Review of an antibody Fv designed against a Clostridiaceae SH3 domain-containing protein

The starting design was an antibody Fv that sat across the strands and adjoining loops of an SH3 domain-containing protein from Clostridiaceae, mainly through its heavy chain. All structures and outcomes here were predicted rather than measured, and real binding may differ.

Target: MKYRVVFPHIANEINFLDLKKGDRVVKGEEFIGNPVWKNWVYCISEGTLREGWIPKQLLADLGEEYYLTEDYTSKELDCSKGDILIPMNEMNGWAFCVNPEKQTRGWVPLAKLELMI

Starting design: VH: QVQLVESGGGVVRPGRSLRLSCAASGFDFKTRGMNWVRQAPGKGLEWVAYISLKGLKKYYRDSVKGRFTISRDDSKNTLYLQMNSLRTEDTAVYYCARRRVIPGESNSLSYGLDVWGLGTTVTVSS VL: DIVMTQSPLSLSVTPGEPASISCRSSQSSLYSNANRNLDWYLQKPGHSPQLLIYLVSERFSGVPDRFSGSGSGTEYTLKISRVEAEDVGVYYCMQTGQYPPTFGQGTKLEIK

A model of the two together, with the target as the first chain:
Amino acid sequence: MKYRVVFPHIANEINFLDLKKGDRVVKGEEFIGNPVWKNWVYCISEGTLREGWIPKQLLADLGEEYYLTEDYTSKELDCSKGDILIPMNEMNGWAFCVNPEKQTRGWVPLAKLELMI
Amino acid sequence: QVQLVESGGGVVRPGRSLRLSCAASGFDFKTRGMNWVRQAPGKGLEWVAYISLKGLKKYYRDSVKGRFTISRDDSKNTLYLQMNSLRTEDTAVYYCARRRVIPGESNSLSYGLDVWGLGTTVTVSS
Amino acid sequence: DIVMTQSPLSLSVTPGEPASISCRSSQSSLYSNANRNLDWYLQKPGHSPQLLIYLVSERFSGVPDRFSGSGSGTEYTLKISRVEAEDVGVYYCMQTGQYPPTFGQGTKLEIK
Repeated sequence: MKYRVVFPHIANEINFLDLKKGDRVVKGEEFIGNPVWKNWVYCISEGTLREGWIPKQLLADLGEEYYLTEDYTSKELDCSKGDILIPMNEMNGWAFCVNPEKQTRGWVPLAKLELMI
Repeated sequence: QVQLVESGGGVVRPGRSLRLSCAASGFDFKTRGMNWVRQAPGKGLEWVAYISLKGLKKYYRDSVKGRFTISRDDSKNTLYLQMNSLRTEDTAVYYCARRRVIPGESNSLSYGLDVWGLGTTVTVSS
Repeated sequence: DIVMTQSPLSLSVTPGEPASISCRSSQSSLYSNANRNLDWYLQKPGHSPQLLIYLVSERFSGVPDRFSGSGSGTEYTLKISRVEAEDVGVYYCMQTGQYPPTFGQGTKLEIK
């Protein structure tokens, strides 16, 4: 399965999250008002002090804190119209993709992608 | 209704201390980063300090480092600013302000402010 | 520190006419994706500041659509398409993408 990029995506990353299964985060506010960000939780990593958005389904609840149920990066993929991407995972309106030609990977909004038949 | 109400301002001589408080209501205080911003009489706005969730991160403008301490008590929904060794140039209205958390520039460090308190006045004069 | 410079520092506008305020940063953020972290605030006479625009061009909740923001890199503009009496006050831009966050010096808007 492959996607073609139909709208460019400029990655909005400084200090992106790079977390391992079991890493602890402090839960911030859930943002539910924007469909692109539905079911994302704003968190701060206790180990690195980096902040970012994490898919809600990757978090296990410890009350005021959460921990990761699997490895996760918030890195977004810089891509241009016409790029061909291989999806690895899809969550909450985004796909984690690999660009095999550029040897890069990261999250891209599904709204910017079309399925290749 | 989201509300921030500062207190603890007053008139003090240089070298003395004051502690400002900011009582928060209408939102889940522990989930939001908080700031102090000041405005000297007839002047513009100046960011002073920031505290993150659980106080994991604290940042200060250079001119107040070592003299001011930002803190929070999440059980009391209260933000604090301990101001030591006050100087005449610290004279200002002090606002507490809530860090905005808005999607779009995810993973960017963003220090924007969405809710401001009413302000409390600090006057440092001899 | 990034210095934010506003122009003009004061303007007087006939009600119903447009207004434009510019804000220039002394340099781009060290983090290229942080150059969109530019907010606009209004401080009405006798009040604390309030958020108008975030991320260069996004209107905060409850802000009338006569307010718009634009810009990129180091140059940013706030426009009011039709000034109303309630718009009087001091407007501040703020870069929010790099420590320390810094405000412009403010632009006072008055009604003629």

Residues are numbered sequentially along each chain, not by an antibody scheme. In CDR-H2, heavy L53, K54 and L56 covered a hydrophobic patch formed by target V26, I44 and L49. In CDR-H3, heavy P103 lay against target F31, W37 and W53. Heavy K57 and R99 formed salt bridges with target E51, as did heavy R32 with target E29. Light Y31 and N33 rested on target I14 and N12, respectively.

1. The variant with S to D at heavy position 52 and Y to E at light position 31 was predicted to reduce affinity greatly. Heavy S52 had grazed target I44 and light Y31 had covered target I14, but the variant could not be placed reliably. Putting carboxylates beside two hydrophobic side chains was a plausible cause. The starting design remained the parent.

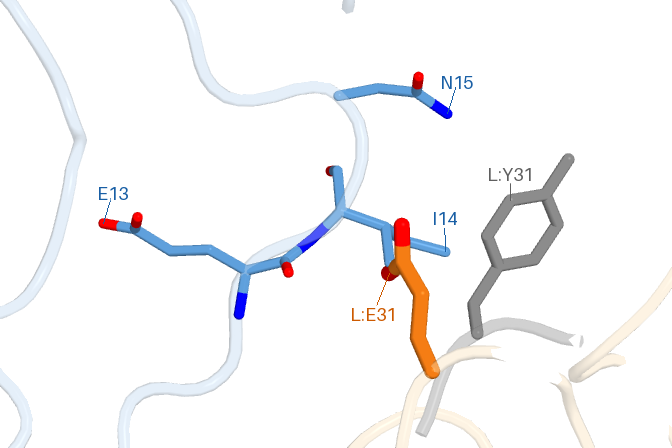
Y to E at light position 31, laid onto the parent's pose near target E13, I14 and N15, with the old side chain gray, the new one orange and target residues blue. Each close-up shows one of several predicted models, with close polar atoms joined by dashes; the text goes by what most predictions agree on, which may be fewer bonds.

2. R to T at heavy position 100 with E to N at light position 58 favored predicted binding. Neither position held a steady target contact before or after, so any effect was probably indirect. Elsewhere, heavy L109 settled against target Y42, while heavy R32 stopped packing against target E29. This variant became the parent.

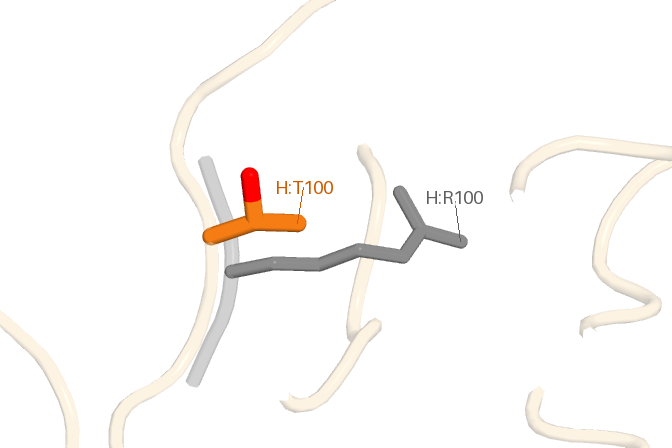
R to T at heavy position 100, with no target residue near enough to draw.

3. Introduced together, A to G at light position 34 and N to R at light position 37 were an improvement for modelled binding. Light position 34 made no lasting contact in either form. Light R37, however, gained a salt bridge with target E13 where the shorter, neutral asparagine had no partner, making it the likelier contributor. Both mutations were carried forward.

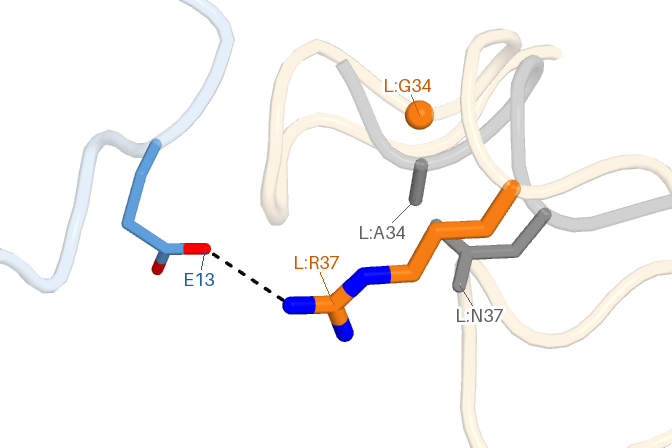
N to R at light position 37 and A to G at light position 34, with target E13.

4. With K to E at heavy position 57 and S to G at heavy position 106, the prediction was looser binding. Heavy K57 had paired with target E51 and hydrogen bonded to the backbone of target L49. Glutamate lost both interactions and brought two negative charges together. Glycine also gave up the serine's hydrogen bond to target N12, so either mutation could have contributed. The parent was kept.

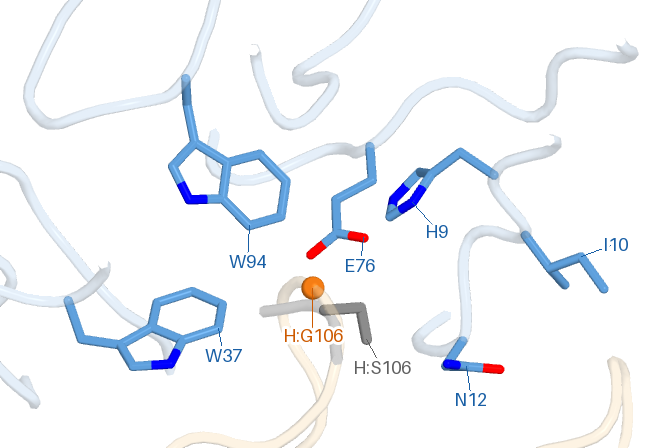
S to G at heavy position 106, among target H9, N12, W37, E76 and W94.

5. For K to L at heavy position 54 and L to R at heavy position 109, the computed verdict on binding was strongly unfavorable. In the parent, heavy K54 lay against target V26, and heavy L109 against target Y42 and E51. No dependable pose emerged for the variant, leaving it a conjecture that arginine fitted the leucine's site poorly. Neither mutation was retained.

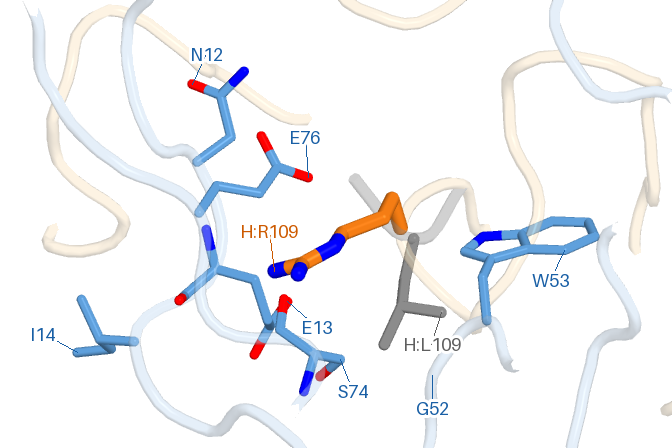
L to R at heavy position 109, laid onto the parent's pose near target N12, E13, W53 and E76.

6. The variant combining V to K at heavy position 101 and I to L at heavy position 102 had much lower predicted affinity. Valine had packed against target E29, whereas lysine lay on target W53, and the new leucine reached target F31. Heavy R99 and Y111 lost their hydrogen bonds to target Y42 and E51, respectively. Replacing two beta-branched residues may have unsettled CDR-H3, and the parent stood.

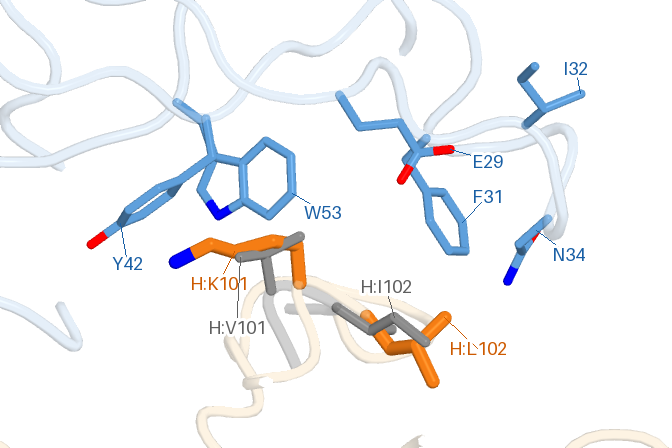
V to K at heavy position 101 and I to L at heavy position 102, near target E29, F31, Y42 and W53.

7. L to V at light position 30 with G to A at light position 34 had a neutral influence on predicted binding. Neither site engaged the target steadily in either design, and the parent was unchanged. That alanine could return without evident cost supported light R37 as the source of the gain in variant 3.

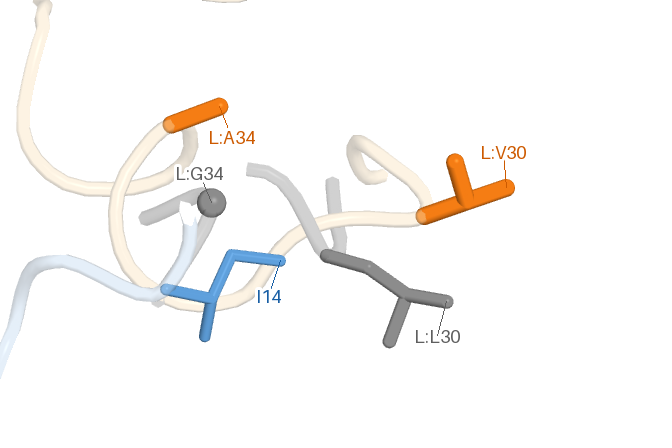
G to A at light position 34 and L to V at light position 30, with target I14.

8. Introduced into the parent, R to Y at heavy position 32 and N to G at heavy position 107 were a neutral change for expected binding. Tyrosine replaced the salt bridge to target E29 with packing, and heavy T100 and the heavy V101 backbone gained hydrogen bonds to that glutamate. Glycine made a backbone hydrogen bond to target N12 but lost the asparagine's contacts with target W37, W53 and E76. Gains and losses may have cancelled, and the variant was not adopted.

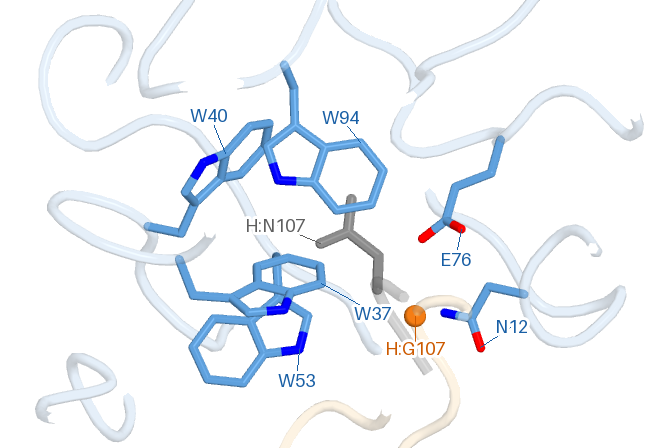
N to G at heavy position 107, near target N12, W37, W53 and E76.

9. When R to I at heavy position 32 and L to P at heavy position 53 were introduced, modelled binding became far looser. Isoleucine touched target E29 without a salt bridge, and proline kept only target I44 of the leucine's contacts with target V26, Y42 and I44. Since variant 8 had tolerated losing that salt bridge, suspicion fell on the shorter, backbone-constraining proline, though isoleucine could not be cleared. The parent was kept.

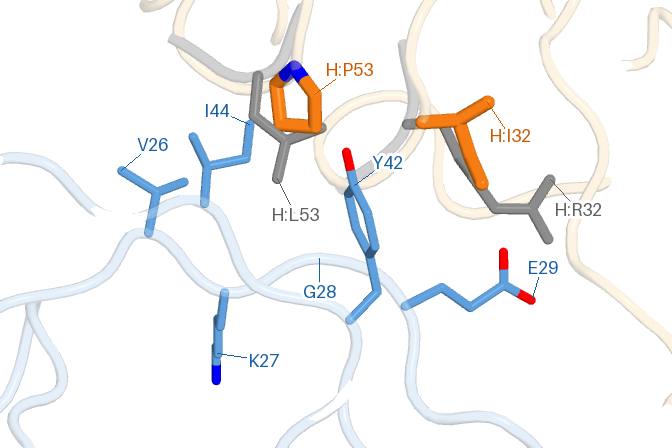
L to P at heavy position 53 and R to I at heavy position 32, near target V26, E29, Y42 and I44.

10. For R to Y at heavy position 32 with G to L at light position 34, the predicted binding verdict was favorable. Tyrosine again traded the salt bridge for packing against target E29, and the hydrogen bonds from heavy T100 and V101 reappeared, this time with heavy N107 in place. Heavy V101 also reached target F31. Light L34 only brushed target N12, so the rearrangement around target E29 seemed the better explanation, although it was not isolated. This variant became the parent.

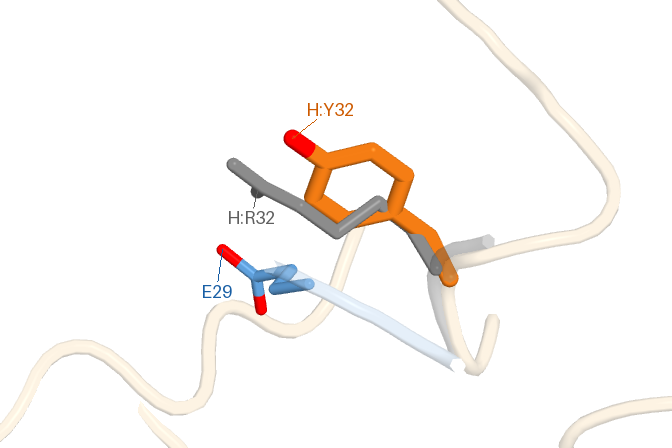
R to Y at heavy position 32, beside target E29.

11. The variant with K to N at heavy position 57 and N to L at heavy position 107 was computed to reduce affinity. Heavy N57 kept the hydrogen bond to the target L49 backbone but lost the salt bridge to target E51. Heavy L107 gained packing against target W37, W40, W94 and W107, while giving up hydrogen bonds to target N12 and W53. The added hydrophobic contact apparently did not repay the polar losses, and both mutations were dropped.

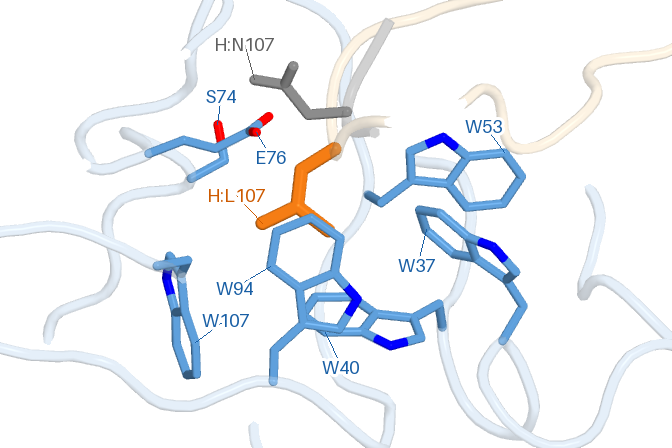
N to L at heavy position 107, among target W37, W40, E76, W94 and W107.

12. S to R at heavy position 108 with Y to F at heavy position 111 had little influence on modelled binding. Arginine leaned on target N12 where serine had hydrogen bonded to it, and phenylalanine lost only the tyrosine's glancing contact with target E51. Both sites seemed tolerant of these exchanges, but the parent stayed.

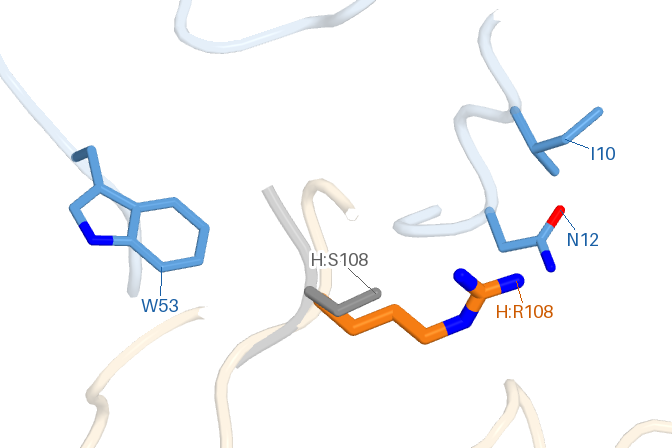
S to R at heavy position 108, near target I10, N12 and W53.

13. Introduced together, R to G at heavy position 99 and G to A at heavy position 104 were a large setback for predicted binding. Removing the arginine erased its salt bridge to target E51 and its hydrogen bond to target Y42, while alanine lost the glycine's faint contact with target W37. The pose shifted, and heavy V101 came away from target E29. This suggested an anchoring role for heavy R99, though the added methyl group may also have mattered. The parent was retained.

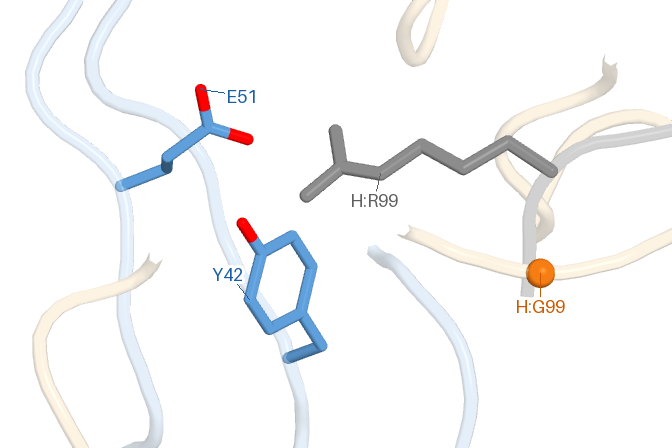
R to G at heavy position 99, with target Y42 and E51.

14. With T to Q at heavy position 100 and G to H at heavy position 104, much looser binding was expected. Glutamine lost the threonine's hydrogen bond to target E29, and heavy V101 no longer packed against target E29 or F31. Histidine, like glycine, merely skimmed target W37. The loop may have needed a short polar residue at the first site, glycine's backbone freedom at the second, or both. Neither mutation was kept.

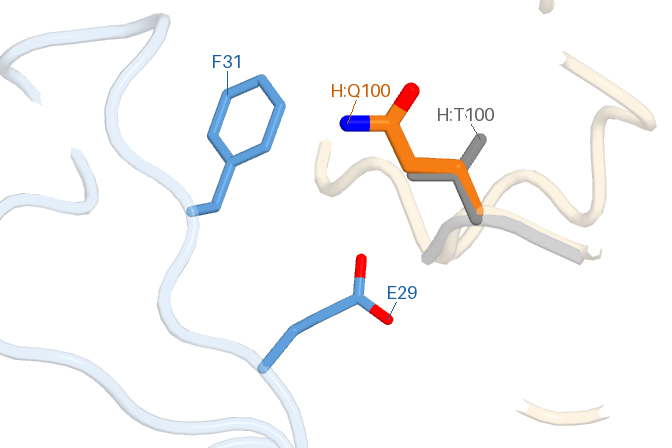
T to Q at heavy position 100, with target E29 and F31.

The best design was variant 10, which had a confidently modelled interface and was predicted to bind far better than the start. It differed from the start in carrying heavy Y32 and T100 and light L34, R37 and N58.

Final design: VH: QVQLVESGGGVVRPGRSLRLSCAASGFDFKTYGMNWVRQAPGKGLEWVAYISLKGLKKYYRDSVKGRFTISRDDSKNTLYLQMNSLRTEDTAVYYCARRTVIPGESNSLSYGLDVWGLGTTVTVSS VL: DIVMTQSPLSLSVTPGEPASISCRSSQSSLYSNLNRRLDWYLQKPGHSPQLLIYLVSNRFSGVPDRFSGSGSGTEYTLKISRVEAEDVGVYYCMQTGQYPPTFGQGTKLEIK

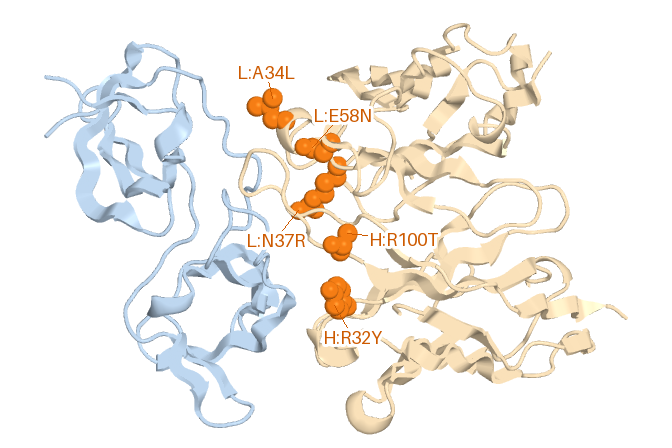
The final complex, with the target pale blue, the binder pale orange and side chains that differ from the start as orange spheres.

The predictions favored a binder that met each of the target's glutamates in a particular way. Target E51 was best served by long, positive side chains at heavy positions 57 and 99, and target E13 by arginine at light position 37. Target E29 did not need a countercharge, being well accommodated by tyrosine at heavy position 32 with hydrogen bonds from heavy T100 and the heavy V101 backbone.

The favored designs also kept nonpolar residues on the hydrophobic surfaces: heavy L53 and L56 over target V26, I44 and L49, heavy V101, P103 and L109 over target F31, W37, Y42 and W53, and light Y31 on target I14. Small polar residues at heavy positions 106 and 107 supplied hydrogen bonds to target N12.

Because mutations came in pairs, the case against any single one remained an inference. With that limit, the predictions argued against acidic residues near target I14, I44 or E51, charges at heavy positions 101 and 109, proline at heavy position 53, replacing heavy G104, and trading salt bridges and hydrogen bonds for extra hydrophobic contact.